The target is the ribosomal silencing factor RsfS from Gammaproteobacteria: MNSKQLLDFAIDKVDDMKARDIVKLDVRETSSITDYLVICSGNSKRHVQSIAEHVAKEARHAGETPLGHEGQDAGEWVLVDLGDVVVHVMQDQTRDFYDLEKLWG

The starting binder is an antibody Fv: VH: EVQLVESGGGLVKPGGSLRLSCAASGFTFYTHLMHWVRQTPEKRLEWVATIRYDGKKKYFPDSVKGRFTISRDNAKNSLYLQMNSLRAEDTAVYYCARSLGALGALLDEAMGVWGQGTTVTVSS VL: DIVMTQTPLSLSVTPGQPASISCKSSQRLPSSKRFTFLNWYLQKPGQSPQLLIYYNSNRFSGVPDRFSGSGSGTDFTLKISRVEAEDVGVYYCMQDYKKPKTFGGGTKVEIK

Co-folded model of the target and the binder:
Amino acid sequence: MNSKQLLDFAIDKVDDMKARDIVKLDVRETSSITDYLVICSGNSKRHVQSIAEHVAKEARHAGETPLGHEGQDAGEWVLVDLGDVVVHVMQDQTRDFYDLEKLWG
Amino acid sequence: EVQLVESGGGLVKPGGSLRLSCAASGFTFYTHLMHWVRQTPEKRLEWVATIRYDGKKKYFPDSVKGRFTISRDNAKNSLYLQMNSLRAEDTAVYYCARSLGALGALLDEAMGVWGQGTTVTVSS
Amino acid sequence: DIVMTQTPLSLSVTPGQPASISCKSSQRLPSSKRFTFLNWYLQKPGQSPQLLIYYNSNRFSGVPDRFSGSGSGTDFTLKISRVEAEDVGVYYCMQDYKKPKTFGGGTKVEIK
């Protein structure tokens, strides 16, 4: 997939799992890691884990094997690195605390 | 112990080419962004290039874009800078640098570990 | 390009006294509660640069707590609460918000 197709794919997969407050950010002028960020919320540790697992699993099946998958066990903030898109799945308190959207929003 | 060792510097005429190498050890090389930064004779620091862990994204300032290329060999823990069409203003000490953090860490691009540098002199 | 301007260019300090270095960016650097894309480096005589402070206020591993970073927007400050002999060298700020990544011109710190 190209980076825009991968962005749409990632948004679809977090949405499949009922992620809340899905935000997409274009970071191509700022980041040296990725082109787009997807930031979303889960309702609980388990929900966050389920969203991130779904994204990672579906990406593998689509031939977009994740470069990284961090924070899964703790379930407060899980990161799935798809290369051109990095997905952040967070519980609300953790999301508000780090406020990543202000860095690129 | 994390180490970065640059080599390949030297004296070169304007219009010439030079290839710098950086040998990495003491960490998992393929999980980090790698950078080249140069320090001019006036002691100014200038970012020169960045390469993503998988080698698929490469970034340069306009001053070197089209003349320099960056590459990495993750199997050999090595980073390279190919410098073509060299100019007097490219005279500097060239450092390789490793990102502060590893894979997917959005906030970890900072240049946490630096080599000792290799000197490039472009002079007629 | 984001231009980073440091003041003063040099600073002569009596050991044990505080020091303060200013860094101004030509554009606002966005910040979250904990992070701004502003880093500080020290280059000791005869050495390569070393990271001191990343993301405005986070000390790198092994950096003493007498070093602190603060500021927001376009105005940033590195403070050394009590300067020691090993703190001599040139201090550089660096923005990592937009490409090209850019450094300040440096501030030389000397012992009086």

Numbering runs sequentially along each chain and follows no antibody scheme. All structures and binding effects described here are computed rather than measured.

The site combines a target loop from R28 to D35, acidic residues around D84, and a hydrophobic helical patch that includes Y98, L103 and W104. Heavy-chain R52, heavy-chain E109 and light-chain K99 hydrogen-bond to the loop, while heavy-chain K57 forms salt bridges with target D35 and D84. CDR-H3 and CDR-L1 cover the helical patch. Each mutant is compared with the parent, meaning the best design so far.

The first mutant carries heavy-chain L107F, and predicted binding is essentially unchanged. This CDR-H3 leucine rests against target L103 and W104, whereas phenylalanine only grazes target W77, L100 and L103. Neighboring heavy-chain L106 picks up target W77, perhaps compensating. The parent keeps leucine.

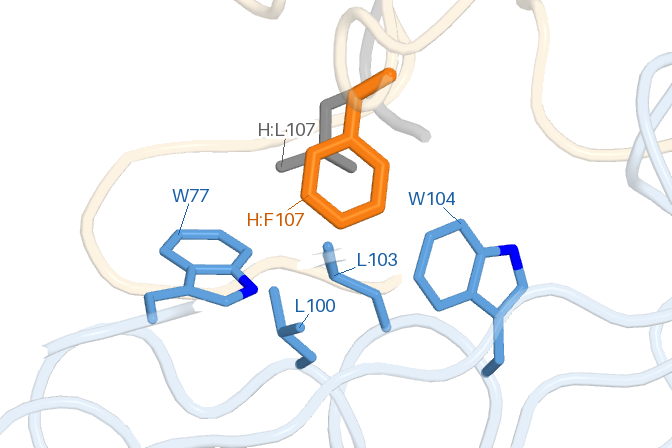
Heavy-chain L107F is shown with the old side chain in gray, the new one in orange, and target W77, L100, L103 and W104 in blue. Each close-up shows one of several predicted models, with close polar atoms joined by dashes; some don't hold up in repeat predictions, and the text doesn't count them.

Pairing heavy-chain L106F with light-chain K99D is predicted to weaken binding greatly. In the parent, the leucine nestles against target L37, H88 and W104, and the lysine hydrogen-bonds to the backbone of target R28, E29 and S31. The mutant cannot be placed reliably, so crowding by the ring and the charge reversal both remain possible causes. Neither swap is kept.

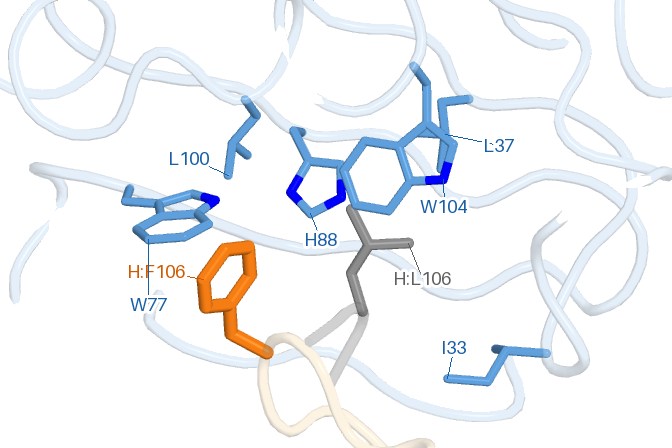
Heavy-chain L106F is laid onto the parent's pose, near target L37, W77, H88 and W104.

Heavy-chain L103F, in CDR-H3, leaves predicted binding about the same. Either side chain makes hydrophobic contact with target L67. Elsewhere, heavy-chain Y53 gains a hydrogen bond to target D81 and light-chain F35 reaches target L100, but heavy-chain L106 loses target H88. The parent stands.

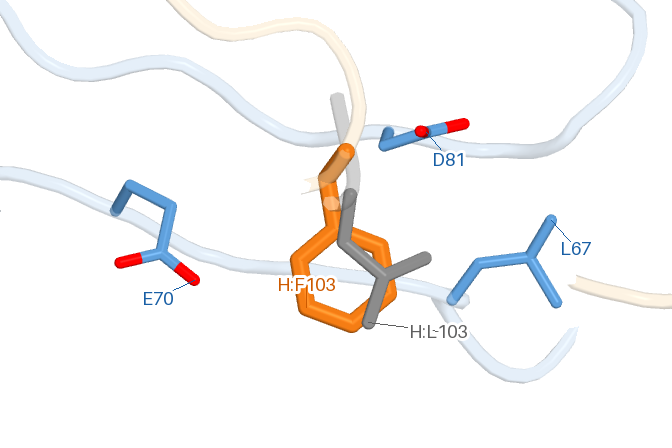
Heavy-chain L103F appears with target L67, E70 and D81.

The calculation strongly disfavors light-chain K98D. This CDR-L3 lysine only brushes target E29 and T30, and the mutant yields no dependable model. Charges act beyond direct contact, so aspartate may repel target E29 where lysine complements it. Lysine stays.

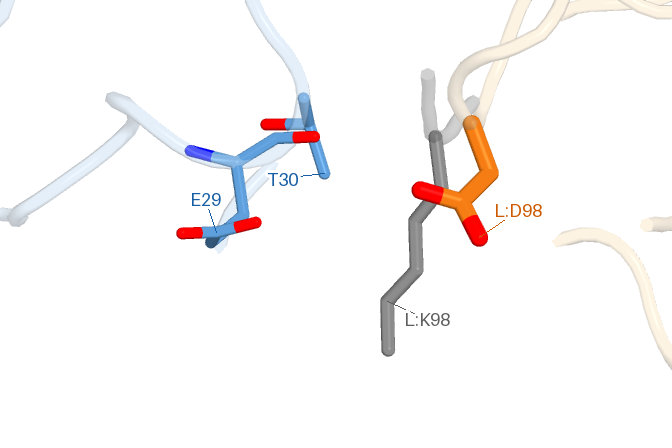
Light-chain K98D is drawn beside target E29 and T30.

With heavy-chain L103F and light-chain K99R together, predicted binding is improved. Phenylalanine touches target G68 as well as L67. Arginine preserves the hydrogen bonds to the backbone of target R28 and S31, though the backbone pairing with target E29 disappears. Since L103F alone is neutral, the gain probably comes from arginine, a versatile donor to backbone carbonyls, or from the combination. This mutant becomes the parent.

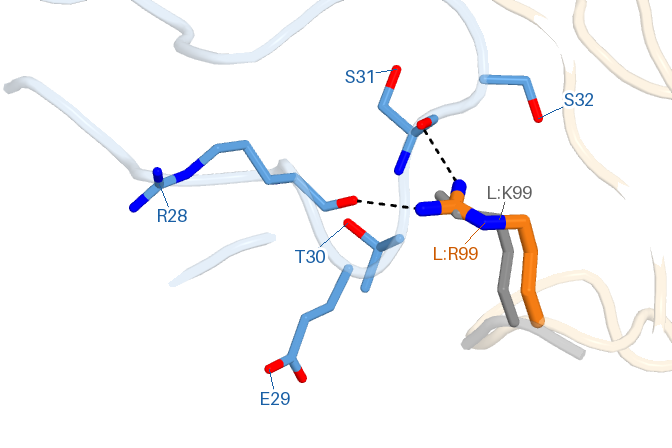
Light-chain K99R is shown along target R28 to S32.

Heavy-chain D54F, in CDR-H2, is predicted to diminish binding. Both residues lie against target L67, so the ring finds no new partner. Meanwhile, heavy-chain R52 shifts from target G83 toward target S32 and T34, and heavy-chain K57 loses target T34. The bulk may disturb these polar neighbors, and aspartate is retained.

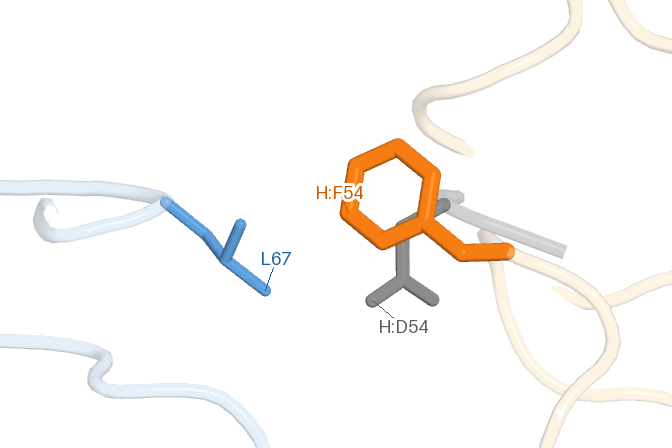
Heavy-chain D54F is drawn with target L67.

Heavy-chain G104I makes little difference to predicted binding. Glycine's backbone hydrogen bond to target D81 gives way to isoleucine packing against target I33 and L79, while heavy-chain F103 slips off target L67. The hydrophobic gain seems only to offset the losses, and the swap is set aside.

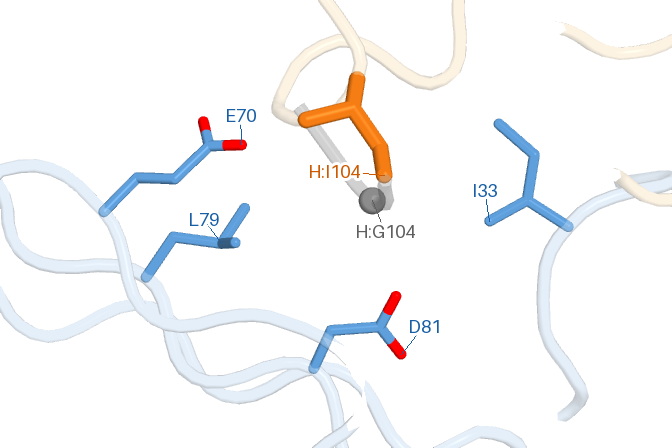
Heavy-chain G104I appears among target I33, E70, L79 and D81.

For light-chain S31Q, predicted binding is effectively unchanged. Serine and glutamine both skim target K102 and L103, so the longer polar side chain apparently finds nothing more to hold. Serine remains.

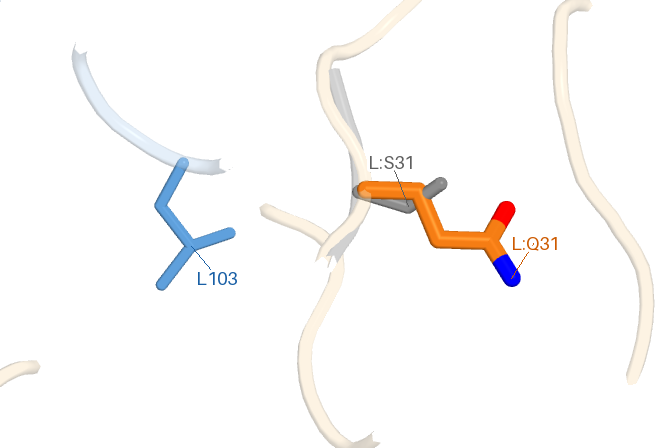
Light-chain S31Q is shown near target L103.

Heavy-chain R52Y sharply reduces predicted binding. Arginine lies against target I33 and G83, hydrogen-bonds to both backbones and forms a salt bridge with target D84. No trustworthy pose emerges for tyrosine, but a neutral ring with one hydroxyl is unlikely to replace a charged group with several donors. The parent keeps arginine.

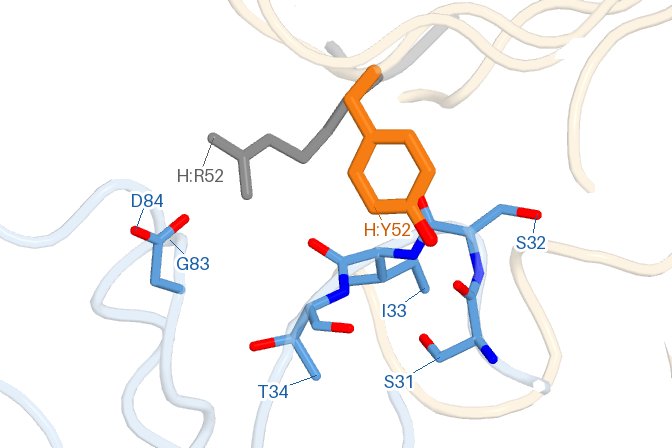
Heavy-chain R52Y is overlaid on the parent's pose, with target I33, G83 and D84.

The mutant combining heavy-chain D54W and E109T is heavily disfavored by the calculation. Tryptophan meets target L67, as aspartate does. Threonine touches target W104 but gives up glutamate's hydrogen bonds to the side chain and backbone of target S32, which also loses contact with heavy-chain L33 and Y59. New light-chain hydrogen bonds to the loop evidently do not compensate. Releasing target S32 is a plausible cause, although the earlier ring at heavy-chain position 54 is also unfavorable. Both swaps are dropped.

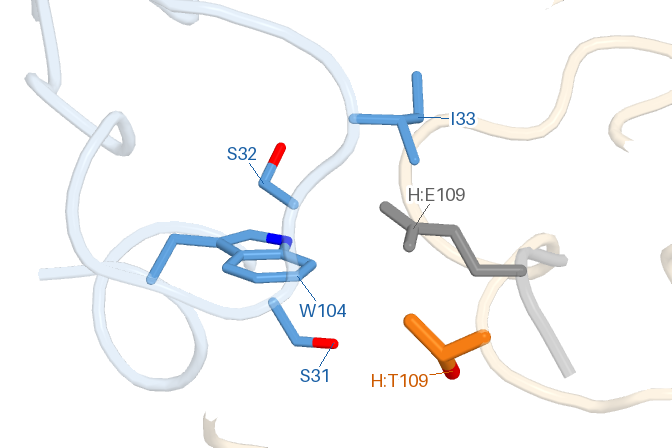
Heavy-chain E109T appears with target S31, S32, I33 and W104.

Heavy-chain G104V plus light-chain P30E is predicted to weaken binding severely. The parent's glycine bonds to target D81 through its backbone, and its proline sits at the edge of target K102 and L103. The mutant's pose is uncertain. Tolerance of isoleucine at heavy-chain position 104 casts suspicion on the proline swap without isolating it, and neither is carried forward.

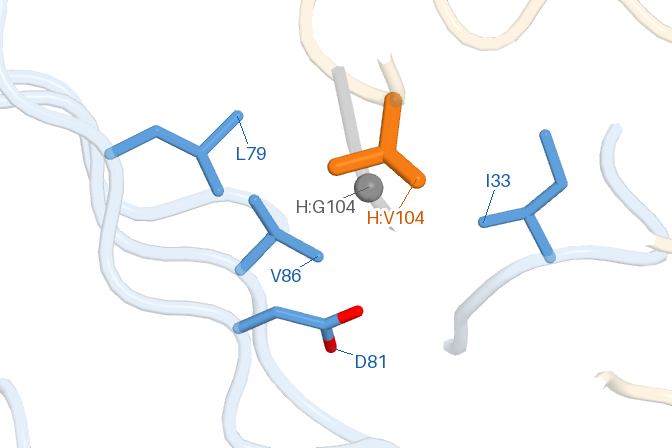
Heavy-chain G104V is drawn with target I33, L79, D81 and V86.

Heavy-chain L107P is predicted to boost binding. Leucine's packing against target L103 and W104 is lost and proline makes no stable target contact, although adjacent heavy-chain D108 now reaches target I33. Contacts alone hardly explain the gain. Given that phenylalanine here is neutral, proline's restricted backbone may help by shaping CDR-H3. This mutant is the new parent.

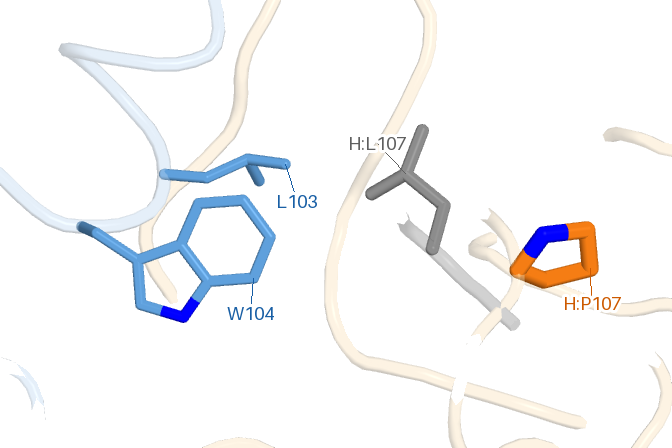
Heavy-chain L107P is shown with target L103 and W104.

With light-chain P30M, predicted binding is greatly reduced. Proline's glancing contact with target K102 and L103 does not account for this, and the mutant has no reliable pose. Both mutants lacking this proline fare badly, suggesting that it supports the shape of CDR-L1. It stays.

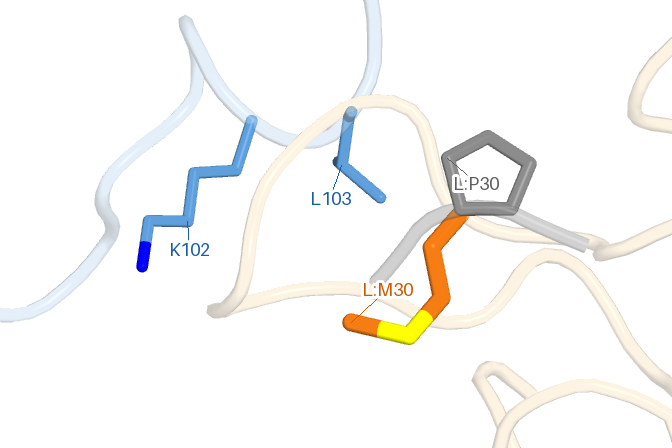
Light-chain P30M is placed on the parent's pose, beside target K102 and L103.

Heavy-chain Y59F with light-chain S32I is predicted to diminish binding steeply. In the parent, the tyrosine leans on target S32, while the light-chain serine hydrogen-bonds to the backbone of target Y98 and touches target D99. Each swap removes a hydroxyl. Serine's may matter more, but the two are not separated and the mutant cannot be modelled confidently. The parent is retained.

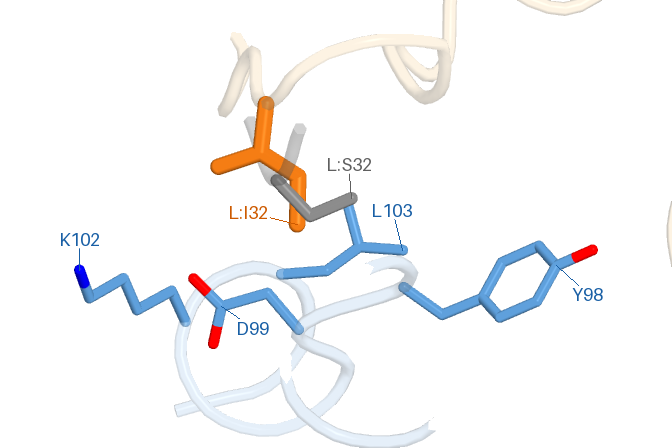
Light-chain S32I appears with target Y98, D99, K102 and L103.

Light-chain F35Y has no clear effect on predicted binding. Both rings cover target Y98, L100 and L103, suggesting that the aromatic surface does the work and the hydroxyl adds little. Phenylalanine is kept.

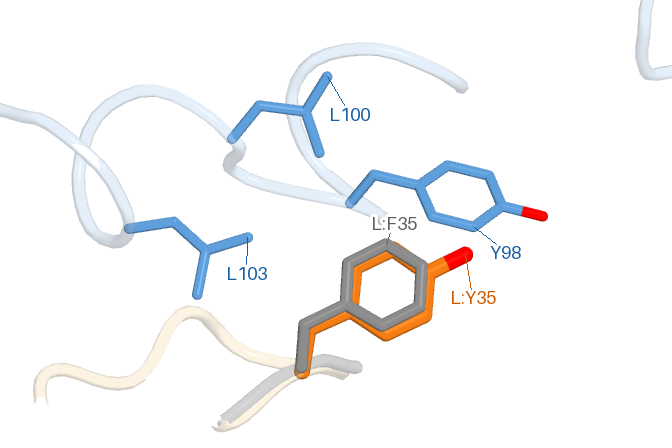
Light-chain F35Y is drawn against target Y98, L100 and L103.

When heavy-chain R52Y and Y59K are combined, predicted binding is drastically reduced. The swaps replace the arginine that bonds to the backbone of target I33 and G83 and the ring that contacts target S32, and no credible pose results. R52Y alone is already very damaging, so this says little about lysine. Neither is adopted.

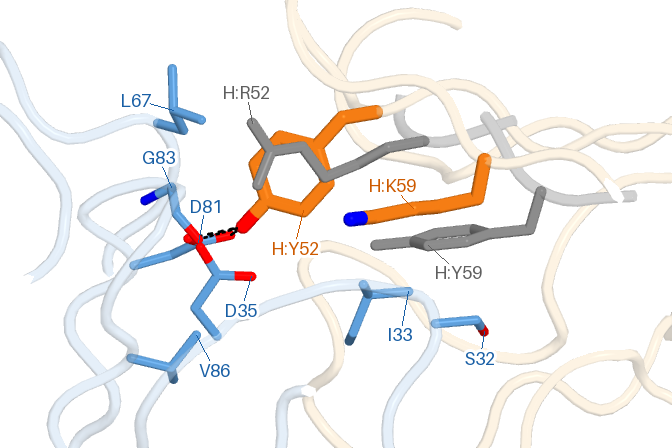
Heavy-chain R52Y and Y59K are shown with target S32, I33, D35 and G83.

The best design overall carries heavy-chain L103F and L107P with light-chain K99R. Its predicted binding is greatly improved over the start, with moderate confidence in the modelled interface. Its sequence is: VH: EVQLVESGGGLVKPGGSLRLSCAASGFTFYTHLMHWVRQTPEKRLEWVATIRYDGKKKYFPDSVKGRFTISRDNAKNSLYLQMNSLRAEDTAVYYCARSLGAFGALPDEAMGVWGQGTTVTVSS VL: DIVMTQTPLSLSVTPGQPASISCKSSQRLPSSKRFTFLNWYLQKPGQSPQLLIYYNSNRFSGVPDRFSGSGSGTDFTLKISRVEAEDVGVYYCMQDYKRPKTFGGGTKVEIK

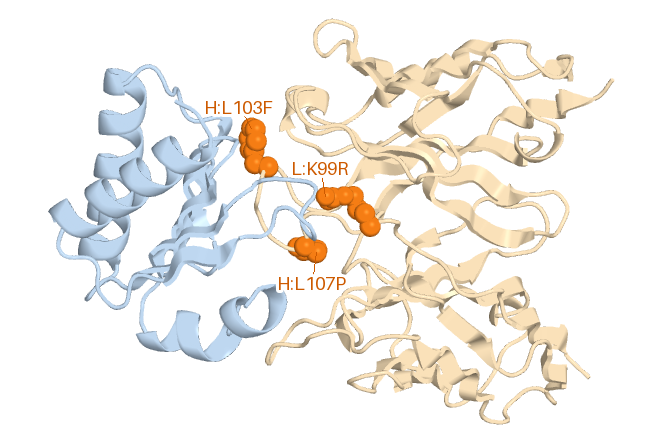
The final complex shows the target in pale blue, the binder in pale orange and the side chains changed from the start as orange spheres.

Against RsfS, the predictions favor polar side chains that grip the target's loops. These are arginine at heavy-chain 52 for the backbone of target I33 and G83, arginine at light-chain 99 for that of target R28 and S31, and probably glutamate at heavy-chain 109 for target S32. Heavy-chain K57, though never varied, complements target D35 and D84.

The modelled hydrophobic contacts come from heavy-chain F103 near target L67, and from heavy-chain L106 and the aromatics at light-chain 35 and 37 on the helical patch, where light-chain S32 adds a hydrogen bond. Proline is favored at heavy-chain 107 and light-chain 30, probably for loop shape. The predictions argue against aspartate at light-chain 98 and possibly 99, tyrosine at heavy-chain 52, and large rings at heavy-chain 54. Simply enlarging a hydrophobic side chain brings no predicted gain in any single swap tried.